We start with an antibody Fv that has no settled position on its target: the model cannot place it with confidence. The target is the transcriptional repressor rstR from Pseudomonadota, or possibly one domain of it.

Here is the target: MIKERIKELRSSRNLTQEDVANAMKIAKSTYIKYEKGTQSPQLETIEVMAKFYGVDISEFFDEKKPDLDLQLMSKLELINQLEKDEKESIILMIEGLIFRRQNINLSKRLA

And here is the starting design: VH: QVQLQESGPGLVKPSETLSLTCTVSGGSLSNRSYIWTWIRQSPGKGLEWIGHINPSGSTNYNPSLKSRLTISIDTSKTQFSLKLSSVTAADTAIYYCVRTRLASGEAIWGQGTMVTVSS VL: DIQMTQSPSSLSASVGDRVTITCQASQDIENNLNWYQQKPGKAPKLLIYDADDLQTGVPSRFSGSGSGTDFTFTISSLQPEDIATYFCQHQTALTAAFGGGTKVEIK

Predicted complex (target, then binder):
Amino acid sequence: MIKERIKELRSSRNLTQEDVANAMKIAKSTYIKYEKGTQSPQLETIEVMAKFYGVDISEFFDEKKPDLDLQLMSKLELINQLEKDEKESIILMIEGLIFRRQNINLSKRLA
Amino acid sequence: QVQLQESGPGLVKPSETLSLTCTVSGGSLSNRSYIWTWIRQSPGKGLEWIGHINPSGSTNYNPSLKSRLTISIDTSKTQFSLKLSSVTAADTAIYYCVRTRLASGEAIWGQGTMVTVSS
Amino acid sequence: DIQMTQSPSSLSASVGDRVTITCQASQDIENNLNWYQQKPGKAPKLLIYDADDLQTGVPSRFSGSGSGTDFTFTISSLQPEDIATYFCQHQTALTAAFGGGTKVEIK
Repeated sequence: MIKERIKELRSSRNLTQEDVANAMKIAKSTYIKYEKGTQSPQLETIEVMAKFYGVDISEFFDEKKPDLDLQLMSKLELINQLEKDEKESIILMIEGLIFRRQNINLSKRLA
Repeated sequence: QVQLQESGPGLVKPSETLSLTCTVSGGSLSNRSYIWTWIRQSPGKGLEWIGHINPSGSTNYNPSLKSRLTISIDTSKTQFSLKLSSVTAADTAIYYCVRTRLASGEAIWGQGTMVTVSS
Repeated sequence: DIQMTQSPSSLSASVGDRVTITCQASQDIENNLNWYQQKPGKAPKLLIYDADDLQTGVPSRFSGSGSGTDFTFTISSLQPEDIATYFCQHQTALTAAFGGGTKVEIK
């Protein structure tokens, strides 16, 4: 699961295992264990990879979710059936989650 | 449940263009985890990678064929295609379309289609 | 571009024998090597990916090893249904290449 996302992110960018290991400042052999799934990376290690690739950390965990865009679009249509105050609450929740996500990403860049 | 089927003429005259289509059923061509590949097999050269295309339309070609080769993708028709110009008898082969998963090398192969280049 | 040299080109062995096939890349390909089985009249079937990872549904008598330039495919105990031609394949997002194949027969 996460091992497949780790390998896909590297492969799609035409990087070698050595390239990524060097960027993460770890041994190539340790990096290979992450791709094979024989050793699981700590969350901090995944954050370093996300920063290196310029992606949100969720990219490492979203591989298998079914057809999310269709599910999300169906929920958007249901939102139109809600009362005005309920719609406003959903909008505030979305904005708050996006703001939280942006702050997490900025903190990673400044660390 | 994903299936790939090659289609196109089985006989092509020398100097003409070989044109094949792979129709994909049970899946989408938009998933960036996969590339869409053409491979051929002949008695003289065995298995030979022709090239592949990703969902965004970016291609990679075997250098030996690159000057004669076009691979295209049509996500709305769930098809990808091969055109090889100026064919000779050396292009006679069974042509396979293949879905390849980047992360694992996992592959789904079509049944293959025989293409003969002859007068 | 990358050349794959596979040996032997053919072999004959008895049921139950250990069979070993080797593949050498012209340059370092890390673990980007797959092993395929092809029976007459059929498309190739993936057995091993990433040098040593067994594809789902493939019997455990099949294994692979190696990295860099030198790779080995092993059938620990040859079975009658293993009569086939076996191919190594280098595969990345940019390129691919196949070995020449090894025809395996039972004596």

All the structures and outcomes are computed, with each verdict coming from a structure prediction model's assessment of the interface and none from an experiment. Binder residues carry H: for the heavy chain or L: for the light, and target residues have no prefix. Numbering runs sequentially along each chain, without any antibody scheme.

The first variant is L:D52->K, which reverses a charge in CDR-L2. Without a reliable pose, we can't say what the aspartate touches. This variant is predicted to bind worse than the start, and it remains unplaced. Perhaps the loop needs its negative charge to approach a basic part of the target.

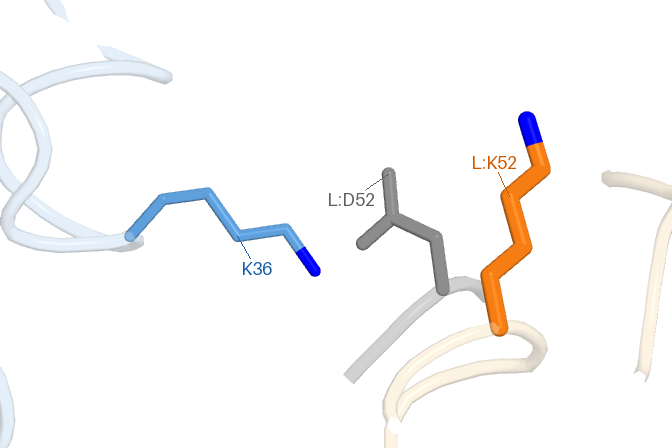
L:D52->K is shown with target K36, with the old side chain gray, the new one orange and the target's residues blue. Here and below, any dashes link polar atoms that lie close in one sampled model; some don't hold up in repeat predictions, and the text doesn't count them.

Next, L:D52->N + L:A93->V neutralizes the same aspartate and puts a branched, nonpolar side chain into CDR-L3. Neither original residue has a known partner. Predicted binding is weaker, and again no dependable pose emerges. Losing the acid could explain both results so far, though the valine may contribute here.

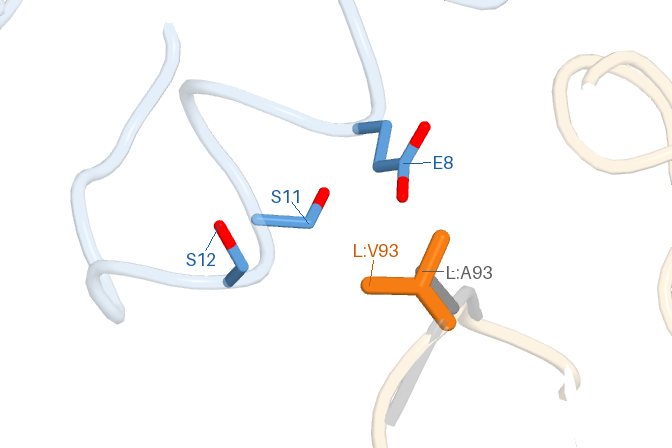
L:A93->V appears with target E8, S11 and S12, with the old binder laid onto the new pose.

With H:L102->I + L:E30->L, we reshape a hydrophobic side chain in CDR-H3 and remove an acid from CDR-L1, still with no contacts to guide us. By the model, this pair is less likely to bind. Its placement is uncertain too, so we can't separate the effect of shape from that of charge.

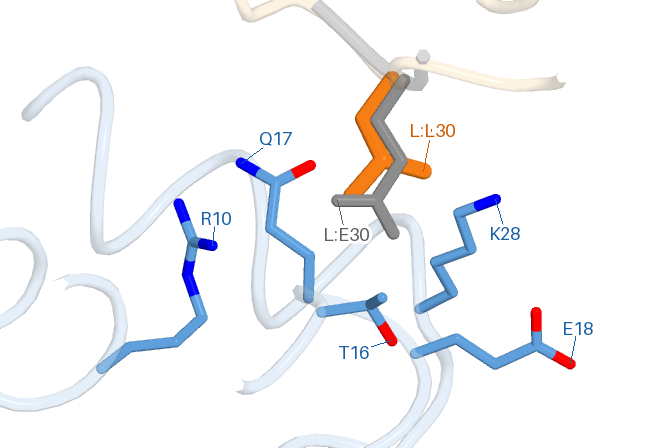
L:E30->L is drawn among target R10, T16, Q17, E18 and K28.

Now consider two conservative mutations, L:D50->E + L:L94->M, again at residues whose partners we can't identify. One lengthens an acid in CDR-L2, and the other makes a hydrophobic CDR-L3 side chain more flexible. The variant is predicted to bind more weakly, and there is no trustworthy structure to tell us why.

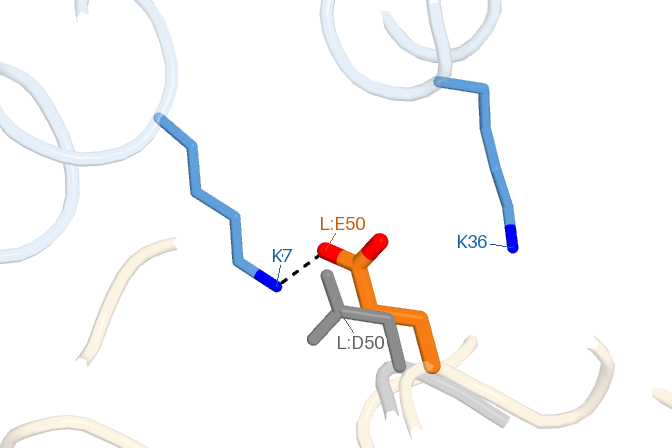
L:D50->E is shown beside target K7 and K36.

L:N32->W + L:L94->D makes bigger chemical changes to the same unplaced design: a bulky aromatic ring in CDR-L1 and a charge in CDR-L3. The model expects worse binding, so the start remains the running best. The antibody still finds no definite position, which leaves the cause open.

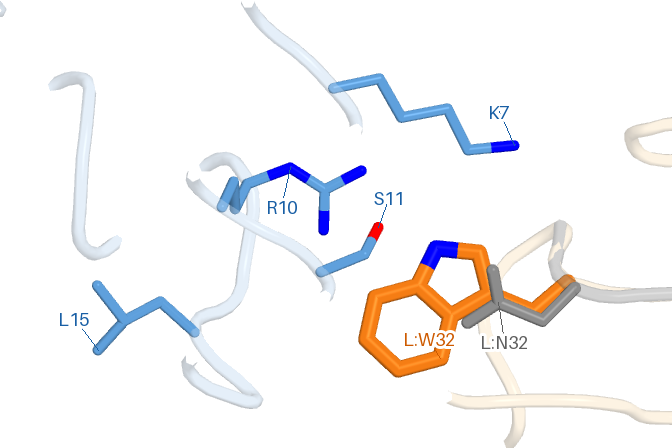
L:N32->W appears with target K7, R10, S11 and L15, with the old binder superimposed on the new pose.

In L:A93->N + L:L94->S, two nonpolar CDR-L3 neighbours with no established contacts become polar but stay neutral. This variant is predicted to bind better, and it becomes the running best, with both mutations carried forward. We also get a pose we can read. L:N93 rests against target N14, while L:S94 only grazes it. Neutral polar groups plausibly suit that amide better than hydrocarbon does, but the mutations arrive together, so neither gets sole credit.

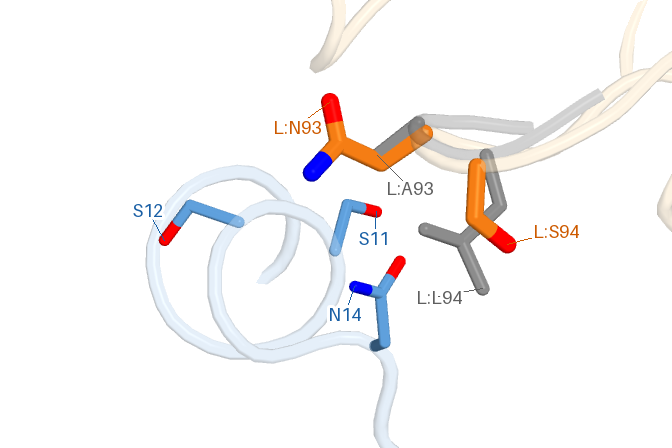
L:A93->N + L:L94->S is shown with target S11, S12 and N14.

Let's move to CDR-H3, where H:R101->Y replaces an arginine that forms a salt bridge with target E4. The variant is less likely to bind, by the model, and the pose becomes uncertain again. Tyrosine is large and can hydrogen bond, but it offers the glutamate no positive charge, which is probably the cost.

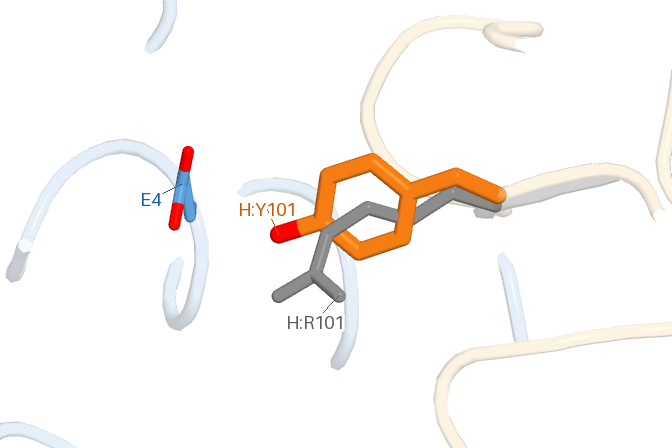
H:R101->Y is drawn with target E4, with the variant laid onto the earlier design's pose.

Two residues along comes H:A103->E. The alanine lies against target E4 and E8, and its backbone hydrogen bonds to K7. Predicted binding is far worse. The glutamate can't be placed reliably, but we can infer two problems: it brings a negative charge between two acids, and it needs much more room than a methyl group.

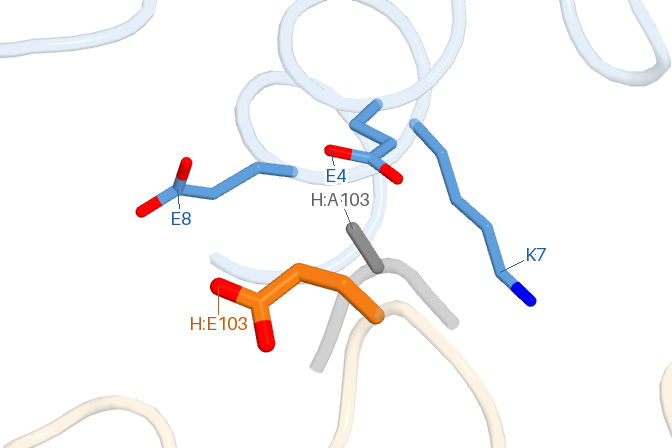
H:A103->E is shown with target E4, K7 and E8.

Back in CDR-L1, L:N32->T exchanges one small polar residue for another, at a position with no consistent target contact. This one is predicted to bind more weakly. The threonine makes no lasting contact either, and elsewhere H:R101 actually gains a salt bridge with target E8. The contacts don't explain the loss, though the asparagine may help shape its own loop.

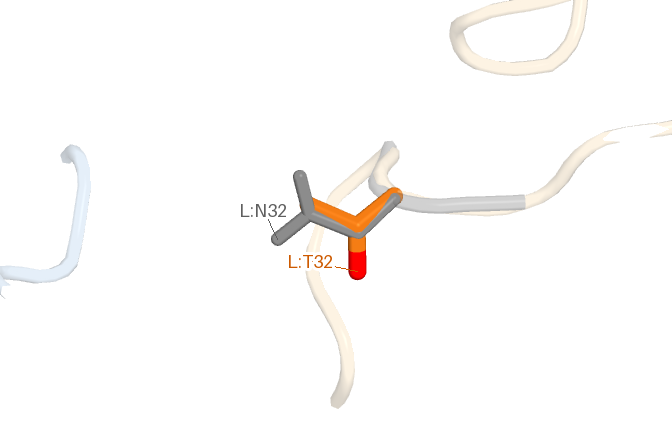
L:N32->T is shown with the old binder laid onto the new pose and no target residue near enough to draw.

What about L:D53->H? This CDR-L2 aspartate makes a salt bridge with target K36. By the model, the variant is far less likely to bind, and it loses its defined pose. Histidine is bulkier and mostly uncharged at neutral pH, so the likely reason is that the lysine loses a complementary partner.

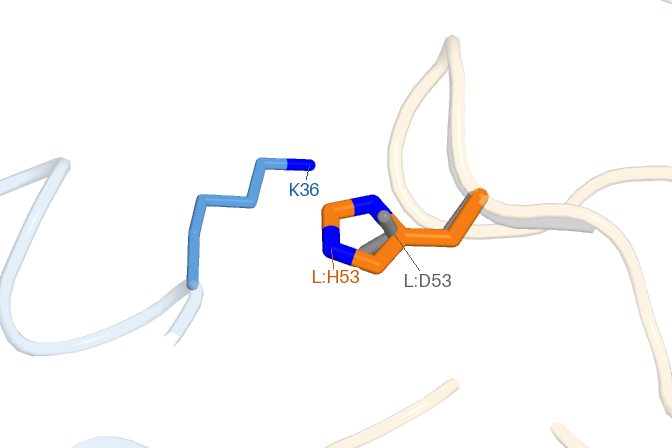
L:D53->H appears with target K36, with the variant superimposed on the earlier design's pose.

L:N31->D + L:N93->D turns two amides into acids of nearly the same shape. In the running best, L:N31 hydrogen bonds to target Q17, and L:N93 lies against N14. The pair is predicted to bind far more weakly, and the model can no longer settle on a complex. An aspartate side chain can't donate a hydrogen bond as asparagine does, and its charge is costly to shield from water. Either effect could matter at either position.

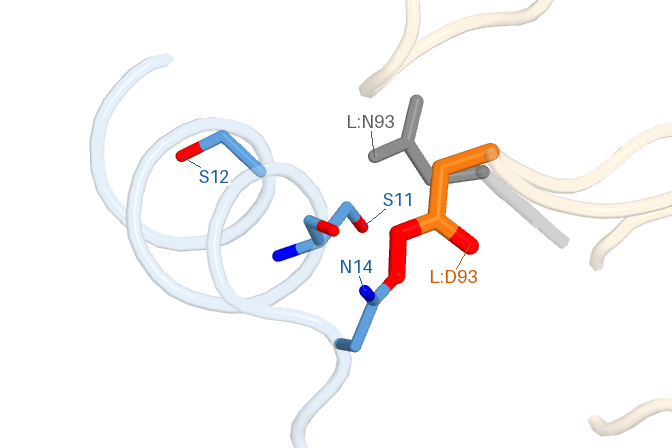
L:N93->D is drawn with target S11, S12 and N14.

H:S104->A removes just a hydroxyl from a CDR-H3 serine that has no regular contact with the target. The variant is predicted to bind far more tightly, and it takes over as the running best. The new alanine packs against target E4. Its neighbours adjust too: the backbone hydrogen bond to K7 passes from H:A103 to H:L102, and H:A103 now packs against K7. A methyl group may sit more comfortably along the glutamate's carbon chain than a hydroxyl does, letting the loop fit the helix more closely.

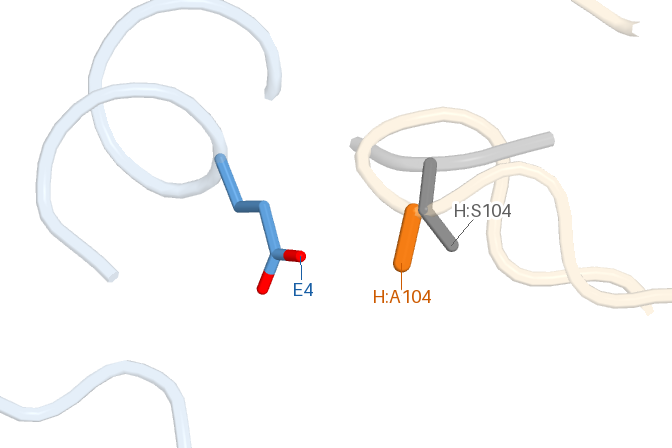
H:S104->A is shown with target E4, with the old binder laid onto the new pose.

On that background we have H:R32->S + H:A103->L. The CDR-H1 arginine only brushes target E8, while the alanine nestles against E4, K7 and E8. The model expects much worse binding and offers no reliable pose. Crowding by leucine would fit the earlier result with glutamate at this position, although the loss of the arginine could also play a part.

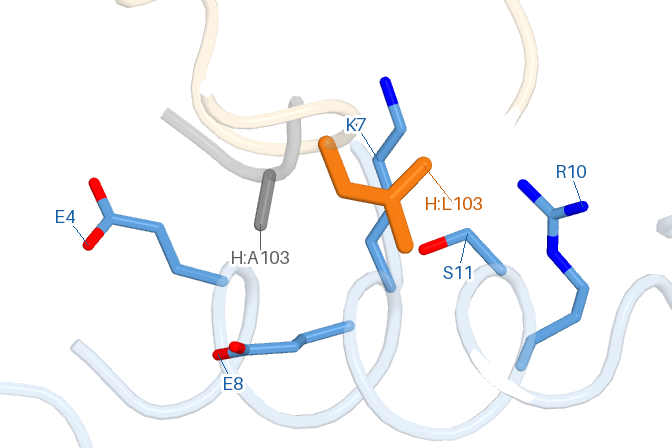
H:A103->L appears with target E4, K7, E8, R10 and S11, with the variant laid onto the earlier design's pose.

Over in CDR-H2, H:N60->Y puts a long aromatic side chain in place of an asparagine with no stable target partner. This variant is more likely to bind, by the model, so the tyrosine joins the running best. The pose shifts, H:Y60 hydrogen bonds to target N14, and L:N93 gains its own hydrogen bond to that residue. Tyrosine's reach seems to let both chains engage the same loop of the target.

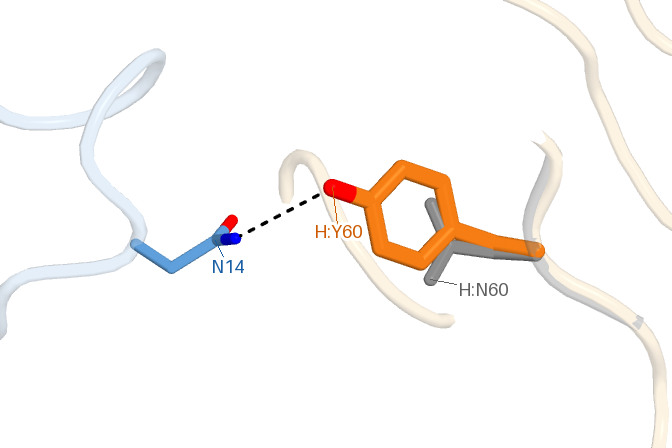
H:N60->Y is drawn with target N14, with the old binder superimposed on the new pose.

H:R32->D + H:S56->K reverses a charge in CDR-H1 and adds one in CDR-H2. At this point the arginine lightly touches target E8, K65 and M73, and the serine skims L70 and S74. Predicted binding is about the same, and the running best stays as it is. The pose moves, leaving H:D32 just in reach of E8 and H:K56 without a steady partner. Both positions look peripheral, unless their effects cancel. That strengthens the suspicion that the leucine caused the trouble in H:R32->S + H:A103->L.

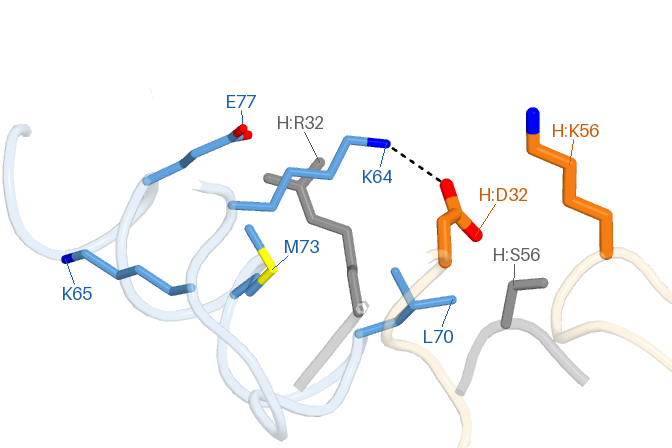
H:R32->D + H:S56->K is shown with target K64, K65, L70, M73 and E77.

H:I35->L moves the branch point of a CDR-H1 side chain that makes no sustained contact with the target. The variant is predicted to bind worse. Leucine doesn't engage the target either, but H:Y60 loses its hydrogen bond to N14, while framework residue H:T75 gains packing and a hydrogen bond with target Q71. Altered packing within the antibody may tilt the interface, trading a useful contact for less useful ones.

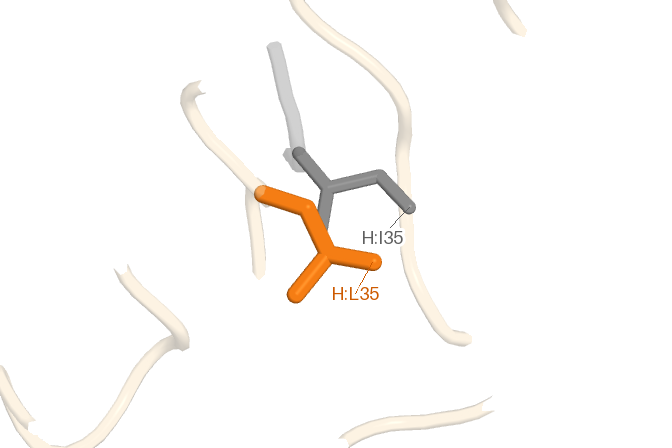
H:I35->L is shown with no target residue close enough to be drawn.

The best design overall therefore carries L:A93->N + L:L94->S + H:S104->A + H:N60->Y. It is predicted to bind far better than the start, and its interface is modelled with confidence.

Here is its sequence: VH: QVQLQESGPGLVKPSETLSLTCTVSGGSLSNRSYIWTWIRQSPGKGLEWIGHINPSGSTYYNPSLKSRLTISIDTSKTQFSLKLSSVTAADTAIYYCVRTRLAAGEAIWGQGTMVTVSS VL: DIQMTQSPSSLSASVGDRVTITCQASQDIENNLNWYQQKPGKAPKLLIYDADDLQTGVPSRFSGSGSGTDFTFTISSLQPEDIATYFCQHQTNSTAAFGGGTKVEIK

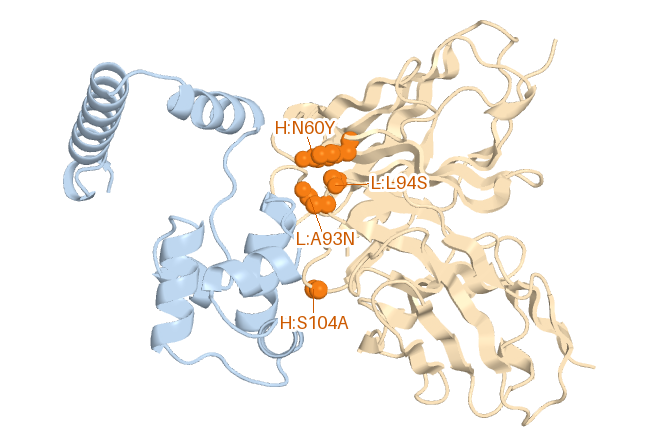
The whole final complex has the target in pale blue, the binder in pale orange and the side chains that differ from the start as orange spheres.

So what does this target want from a binder? Against the helix bearing target E4, K7 and E8, the predictions favor a CDR-H3 with a positive charge and small nonpolar side chains. H:R101 pairs with E4, alanines at H:103 and H:104 lie close to the helix, and the backbone of H:L102 bonds to K7. Nearby, H:S33 hydrogen bonds to E8.

Facing the target's lysines, they favor light-chain acids: L:D52 and L:D53 for K36, L:D50 for K7, and L:E30 for K28. The evidence is clearest for the K36 pair, each of which is mutated alone. L:E30 may be a compromise, since it also sits near the like charge of E18.

At the target's amides, they favor neutral hydrogen bonding partners, with L:N31 at Q17 and both L:N93 and H:Y60 at N14. Further packing comes from H:S30 on target D67 and from framework residues H:I73 and H:T75 on L70, though no variant tests these.

The things to avoid, by these predictions, are bulk or negative charge at H:103, loss of the charges facing E4 and K36, and acids replacing L:N31 and L:N93 together. The predictions also favor keeping L:N32 and H:I35, where even modest mutations weaken modelled binding without any steady contact with the target.